A strand edge and the face of a helix ask different things of a binder. The strand offers backbone groups that need hydrogen-bond partners, while the helix presents side chains that must be fitted in shape and charge. The two lay side by side at this site on a SnoaL-like protein from Oryzihumus.

The target sequence was: MAQHQQTIIPPRTFDLQGFTAAVRAKDADRWSDYFDEDAEWLEFRHDQPPSHPHRMQGNIAIHAGLRSVCAGDYGMEVEDTAMSGPNVWFRLVLTRPDGSRVLEHVHLAVADNGLIHRQTDIEAWDLT

The starting design, a 63-residue minibinder, was: MTLTAKRYRLREPDEDVEYLVVTYDAETGEPVRLYVVARNGRSVPFPLDSETWRRIRELVEPL

Here is the predicted structure of the unmutated complex.
């Protein structure tokens, strides 16, 4: 029996609730599944010039990095989400064991398939 | 720096290791980091240089 499916799955809306739940749970596999295969993650780190940001290209690199970060002992919170069309913004708050924080202002550009095509972070760190 | 990545598996299966990921500097092609991905889903990062990678390459195959 041949299986007949639509040859094209309709564009999906970005699952913001599922995404933020994965982040808060530090569920790296679920979190990484929101990124498109060719997605990029661009970071403007506190210790690097903004003309030379850190960049991960492709889901394989992003997934490996997320598994590594999520294995750490940071607390993770998502604050002040907003969504408008293909754009999502929020503040990611990482709390280190000593109580110091890393704040990241995050922008997500979502593709028509409902997956993240580009993430851009701007970081601010507590200094000790 | 722009990082790209490739997945590998051990030629000789290991009880605890599911696969490996090597990240590369996209401009130089040099290896930067090795992630050992455990079957429990955790990923353990190690710094990686070309000398160490040449030795490890003989033990792995691309996925």
């Amino acid at each position: 029996m041949a299986q007949h499916q639509q040859t094209i799955i309709p564009p999906r809306t970005f699952d913001l609730q599922g995404f933020t739940a994965a982040v808060r749970a530090k569920d790296a596999d679920r979190w990484s599944d929101y990124f498109d295969e060719d997605a990029e993650w661009l970071e403007f780190r506190h210790d690097q010039p903004p003309s030379h940001p850190h960049r991960m290209q492709g889901n394989i690199a992003i997934h490996a990095g997320l598994r590594s970060v999520c294995a750490g002992d940071y607390g993770m919170e998502v604050e002040d989400t907003a969504m408008s069309g293909p754009n999502v913004w929020f503040r990611l708050v990482l709390t280190r064991p000593d109580g110091s924080r890393v704040l990241e202002h995050v922008h997500l550009a979502v593709a028509d398939n409902g997956l993240i095509h580009r993430q851009t972070d701007i970081e601010a760190w507590d200094l000790t | 720096m722009t990082l790209t990545a490739k997945r590998y598996r051990l030629r000789e299966p290991d009880e605890d290791v599911e696969y490996l990921v090597v990240t590369y500097d996209a401009e130089t092609g040099e290896p930067v980091r090795l992630y050992v991905v455990a079957r429990n889903g955790r990923s353990v990062p190690f710094p990686l240089d070309s000398e160490t990678w040449r030795r490890i390459r003989e033990l792995v195959e691309p996925l």

Nothing here was measured, and every structure and outcome is a computed prediction.

In the starting model, the binder's first strand paired through Met1 and Leu3 with the target's backbone at Pro53, Arg55 and Gln57. The binder's Ala5, Arg7 and Val21 met the target helix around Ile60, while its Tyr35, Val37, Ser43 and Pro45 covered the stretch from Ala64 to Ser68. This was the first working design. Below, edited residues are always the binder's, and their partners the target's.

The first mutant carried phenylalanine in place of Tyr35 and tyrosine in place of Arg42. As a result, predicted affinity was lost. Tyr35 had rested on Ala64, Gly65 and Ser68, whereas Arg42 only grazed Ala71. The edits removed a hydroxyl and a charge, but the mutant could not be placed reliably on the target, leaving the cause open.

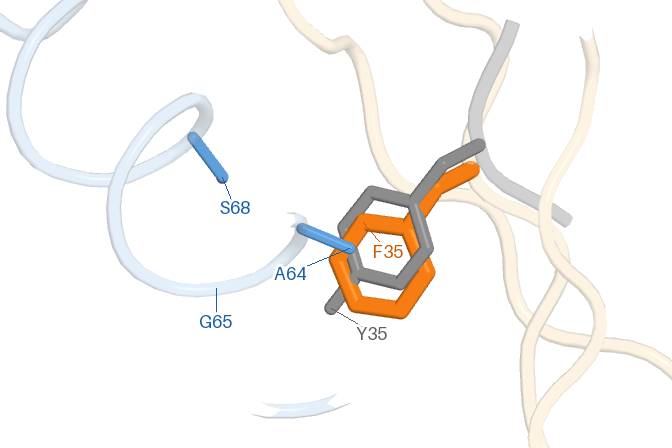
Phenylalanine in place of Tyr35 near Ala64, Gly65 and Ser68, with the old side chain gray, the new one orange and target residues blue. Dashes in these pictures mark polar contacts in a single prediction; only those that persist from model to model count as bonds in the text.

Phenylalanine in place of Leu3, valine in place of Lys6 and glutamine in place of Arg42 were a probable wash for binding. Leu3 had bonded through its backbone, which another side chain could in principle preserve, and the other two were peripheral. The new pose was uncertain, however, and the working design stayed.

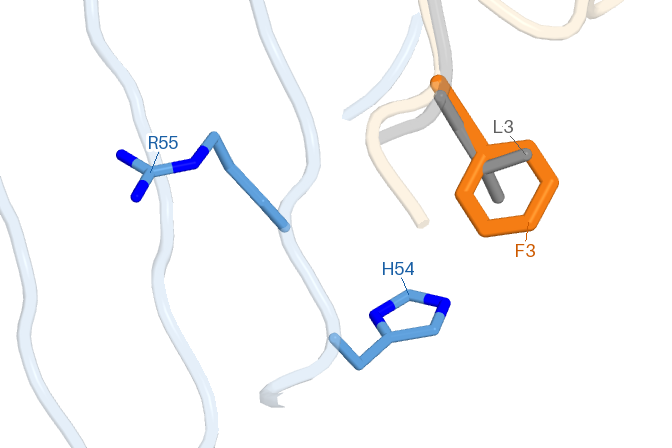
Phenylalanine in place of Leu3, beside the target's His54 and Arg55.

With glutamine in place of Ala5 and methionine in place of Val21, the predicted verdict was impairment. Ala5 had sat against Ile60 and Ala61, and Val21 against Ile60 and Ala64. Longer side chains may have crowded this close approach, though no dependable pose confirmed it.

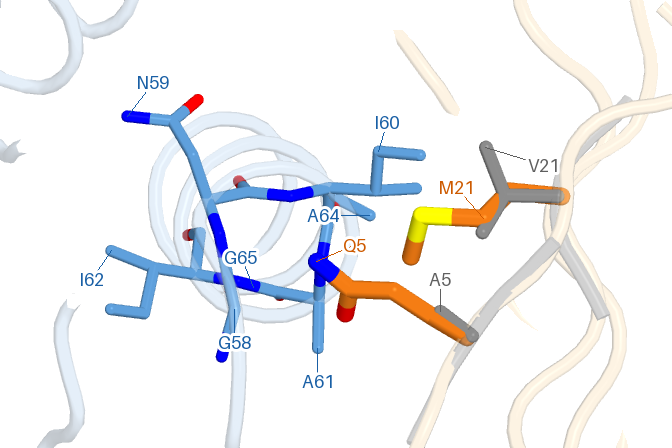
Glutamine in place of Ala5 and methionine in place of Val21, overlaid on the earlier pose near Ile60, Ala61 and Ala64.

Glycine in place of Met1, isoleucine in place of Tyr35 and asparagine in place of Arg42 were computed to be detrimental. Glycine could have loosened the strand end that paired with Pro53 and Arg55, and isoleucine offered the helix less reach than tyrosine. The modelled complex was too uncertain to tell.

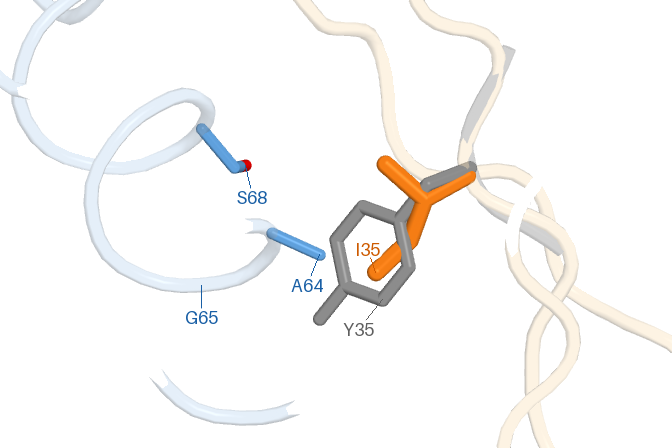
Isoleucine in place of Tyr35, overlaid on the earlier pose by Ala64, Gly65 and Ser68.

Arginine in place of Val21, lysine in place of Arg42 and threonine in place of Ser43 cost predicted affinity. No trustworthy pose emerged, but a long, charged side chain seemed a poor match for nonpolar Ile60 and Ala64. Threonine also added a branch where Ser43 had touched Arg67.

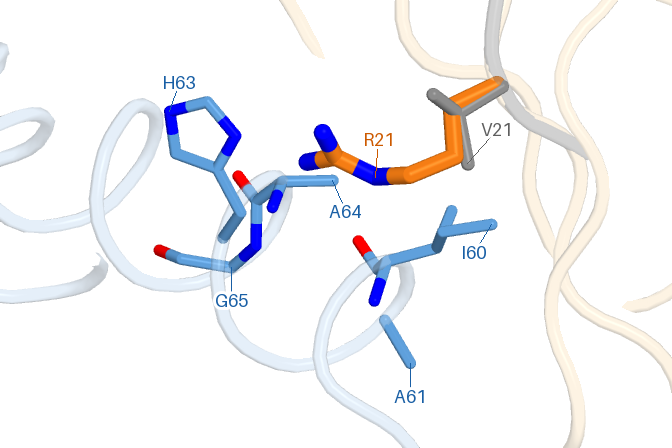
Arginine in place of Val21, overlaid on the earlier pose near Ile60, His63 and Ala64.

Isoleucine in place of Leu3, glutamate in place of Arg7 and phenylalanine in place of Tyr35 made little expected difference to binding. Ile3 kept the backbone pairing and reached Met56, Glu7 still leaned on Ile60, and Phe35 held Ala64 and Ser68 but not Gly65. Elsewhere, the binder's Tyr19 gained a hydrogen bond to Arg67, while its Val21 slipped off Ile60 and Ala64. Gains and losses may have cancelled, and the edits were not kept.

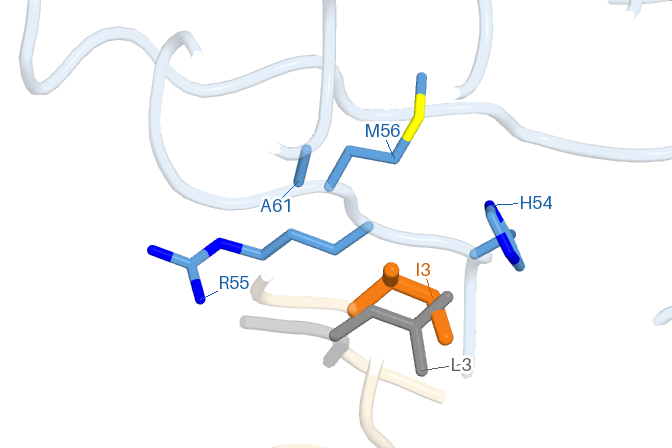
Isoleucine in place of Leu3, among the target's His54, Arg55, Met56 and Ala61.

For asparagine in place of Tyr19, methionine in place of Val21 and asparagine in place of Ser43, the forecast was weaker binding. Tyr19 had only brushed His63 and Arg67, while the other two had lain against the helix. Methionine at 21 had now appeared twice in setbacks, though never alone or in a reliable pose.

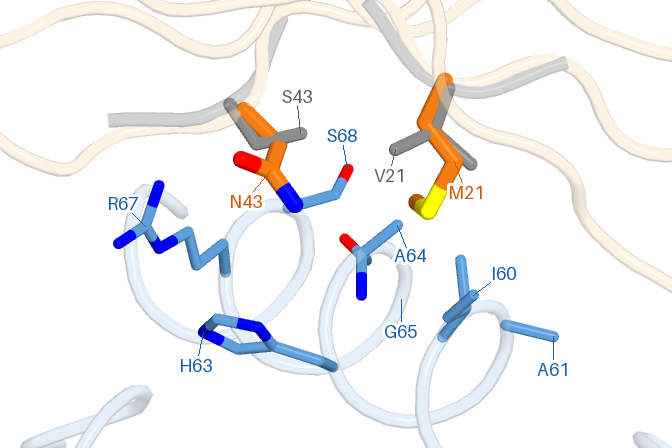
Asparagine in place of Ser43 and methionine in place of Val21, overlaid on the earlier pose near Ile60, Ala64 and Arg67.

The mutant with glutamine in place of Met1 and tyrosine in place of Ala5 was judged detrimental to predicted binding. Its pose was unresolved. Glutamine could still have supplied Met1's backbone bonds, so the likelier suspect was a large ring where a methyl group had met Ile60 and Ala61.

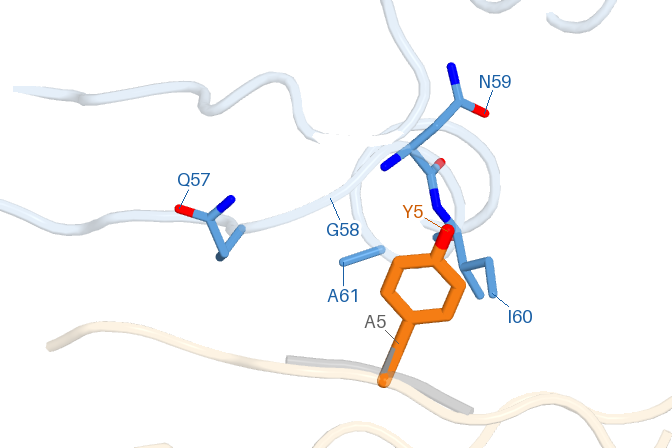
Tyrosine in place of Ala5, overlaid on the earlier pose near Gln57, Ile60 and Ala61.

With methionine in place of Arg7 and alanine in place of Val37, modelled affinity fell. Arg7 had lain on Ile60 and Val37 on Arg67. Alanine offered less surface to the long stem of Arg67, but without a credible pose neither edit could be blamed.

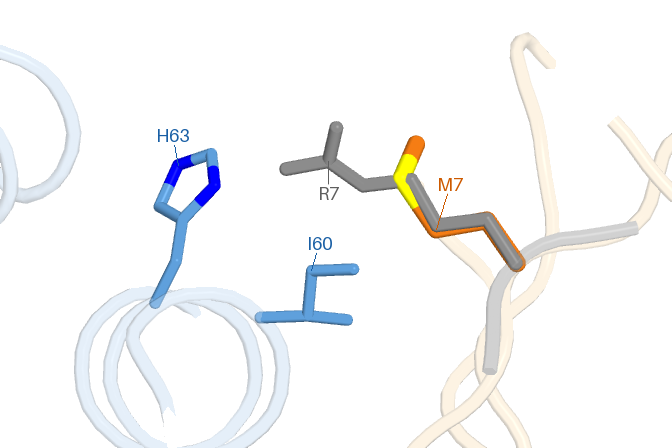
Methionine in place of Arg7, beside the target's Ile60 and His63.

Glutamine in place of Thr2, histidine in place of Leu3 and methionine in place of Tyr35 were a probable impairment to binding. Thr2 had rested on Arg55, next to the backbone bonds of Leu3, so both the strand pairing and the cover over Ala64 were exposed to change. No clear placement showed which suffered.

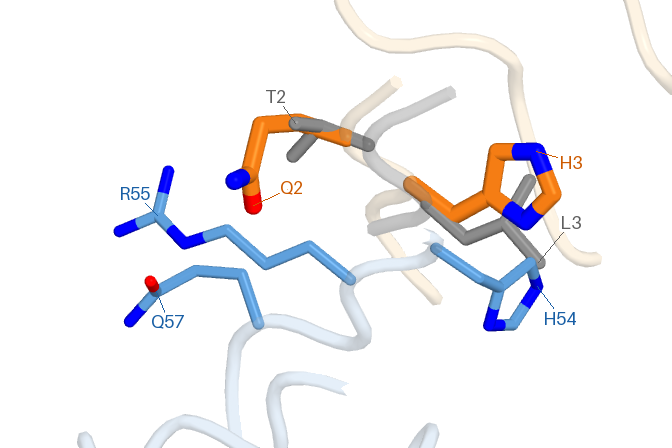
Histidine in place of Leu3 and glutamine in place of Thr2, overlaid on the earlier pose by His54, Arg55 and Gln57.

When tyrosine in place of Leu3 and methionine in place of Ala5 were introduced, the prediction was poorer binding. The pose was again doubtful. Since an aromatic ring at 3 had been tolerated once, extra bulk against Ile60 and Ala61 looked the more plausible problem.

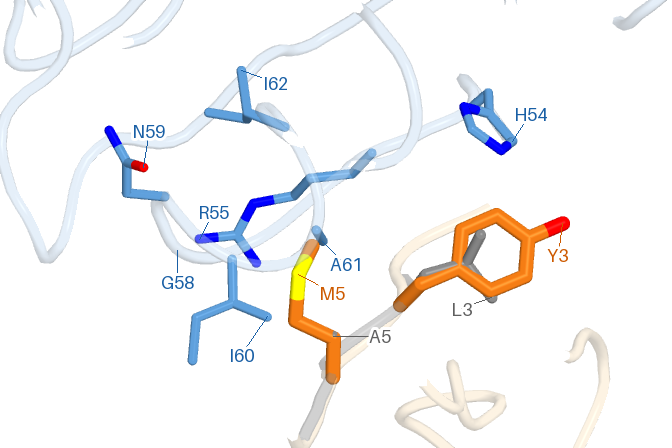
Tyrosine in place of Leu3 and methionine in place of Ala5, overlaid on the earlier pose near Arg55, Ile60 and Ala61.

Glutamine in place of Tyr35 and aspartate in place of Ser43 were computed to be highly beneficial. Tyrosine had spread across the helix surface, whereas Gln35 lay on Ala64 and hydrogen-bonded to its backbone. The small side chains at Ala64 and Gly65 presumably left that backbone within reach of an amide. Asp43 turned a simple touch on Arg67 into a salt bridge, pairing its negative charge with the arginine's positive one.

Val21 lost its packing against Ile60 and Ala64, but the new polar bonds apparently outweighed that. The two edits shared the credit, and this mutant became the working design.

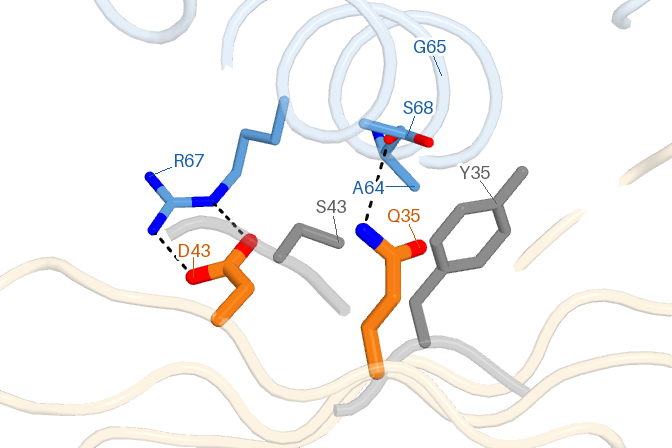
Glutamine in place of Tyr35 and aspartate in place of Ser43, with the target's Ala64, Gly65, Arg67 and Ser68.

Phenylalanine in place of Leu3, arginine in place of Lys6 and isoleucine in place of Arg7 brought a large loss of predicted affinity. In the new working design, Arg7 both touched Ile60 and hydrogen-bonded to His63, a bond that isoleucine's side chain could not make. That may have mattered, though the mutant had no convincing pose.

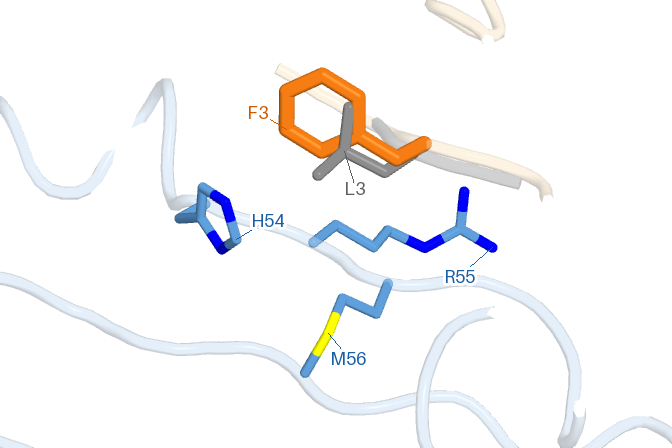
Phenylalanine in place of Leu3, overlaid on the earlier pose by His54, Arg55 and Met56.

Tyrosine in place of Thr2 and aspartate in place of Ala5 probably impaired binding severely. Thr2 had suited the strand opposite Arg55, and aspartate would have pressed a charge against nonpolar Ile60 and Ala61. Burying an unpaired charge is generally costly, but the mutant's own contacts could not be established.

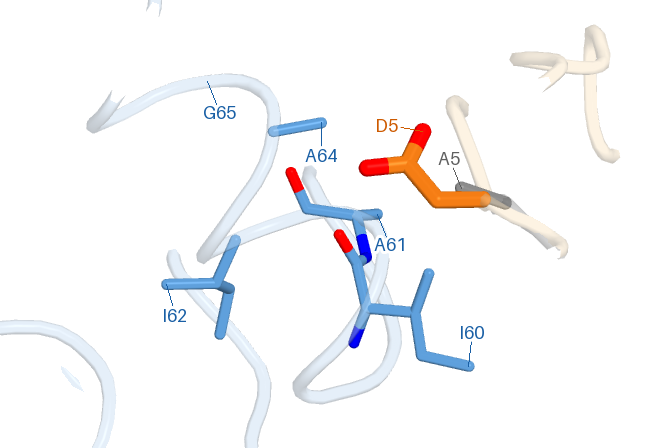
Aspartate in place of Ala5, overlaid on the earlier pose near Ile60, Ala61 and Ala64.

Given serine in place of Ala5, glutamate in place of Tyr19 and alanine in place of Gln35, the expected verdict was far weaker binding. Alanine could not reproduce Gln35's bond to Ala64, serine brought a hydroxyl to a nonpolar patch, and glutamate put a charge near His63 and Arg67. The uncertain pose did not separate these effects.

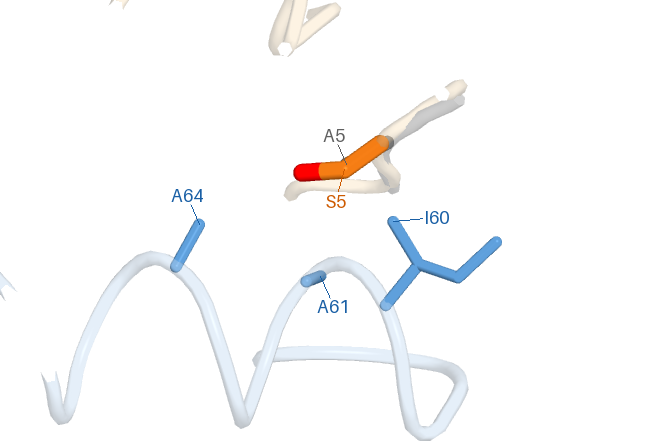
Serine in place of Ala5, overlaid on the earlier pose by Ile60, Ala61 and Ala64.

Valine in place of Leu3 and glutamate in place of Arg54 were predicted to be beneficial. Val3 kept the backbone bonds to Arg55 and Gln57 and added contact with Met56. Valine favors strands, which may have helped, although isoleucine had made the same contact in a mutant with no net gain. Position 54, on the binder's helix, had no lasting target contact before or after, so contacts could not explain any part it played. Both edits joined the working design.

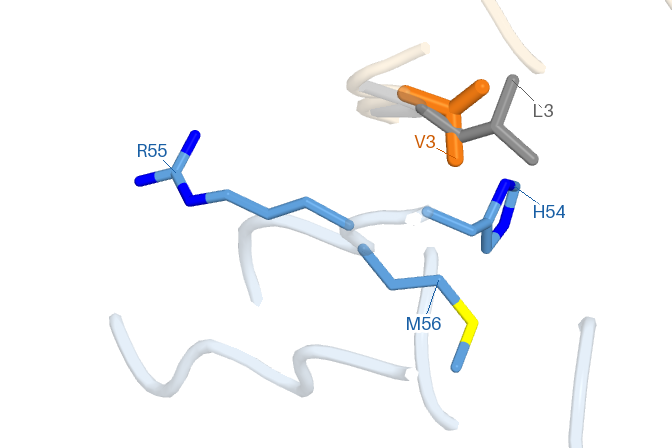
Valine in place of Leu3, beside the target's His54, Arg55 and Met56.

With valine in place of Met1, leucine in place of Val21 and methionine in place of Pro45, predicted affinity was gained. Met1 had by then been pairing only with Arg55, and Val1 restored the backbone bond to Pro53. Leu21 settled on Ala64, which valine had been merely skimming, and Met45 reached Ser68 where proline no longer held steady contact. The binder's Val37 also returned to Arg67. Together the edits seemed to fill small gaps, and all were kept.

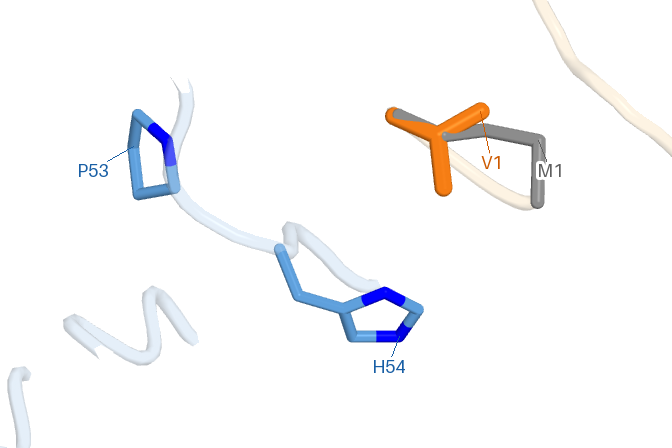
Valine in place of Met1, beside the target's Pro53 and His54.

That mutant was the best design overall, with a confidently modelled interface and far better predicted binding than the start. Its sequence was: VTVTAKRYRLREPDEDVEYLLVTYDAETGEPVRLQVVARNGRDVMFPLDSETWERIRELVEPL

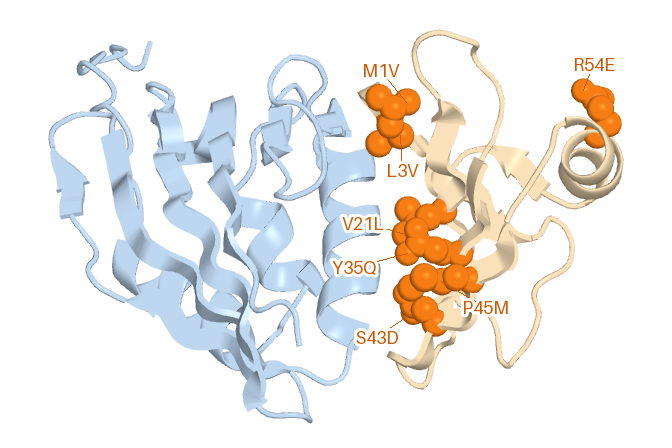
The final complex, with the target pale blue, the binder pale orange and side chains that differ from the start as orange spheres.

No edit was tested alone, so the lessons rested on combinations. Along the target's strand, the predictions favored backbone pairing with Pro53, Arg55 and Gln57, carried by valines at binder positions 1 and 3 with threonine between them. Against Ile60 and Ala61 they favored alanine at 5, since every mutant with a larger or more polar residue there fared worse. Arginine at 7 served both Ile60 and His63.

Farther along the helix, they favored leucine at 21 on Ala64, glutamine at 35 bonding to that residue's backbone, valine at 37 and aspartate at 43 around Arg67, and methionine at 45 on Ser68. They argued against crowding position 5, putting methionine or arginine at 21, or giving up the polar groups that reached His63 and Ala64.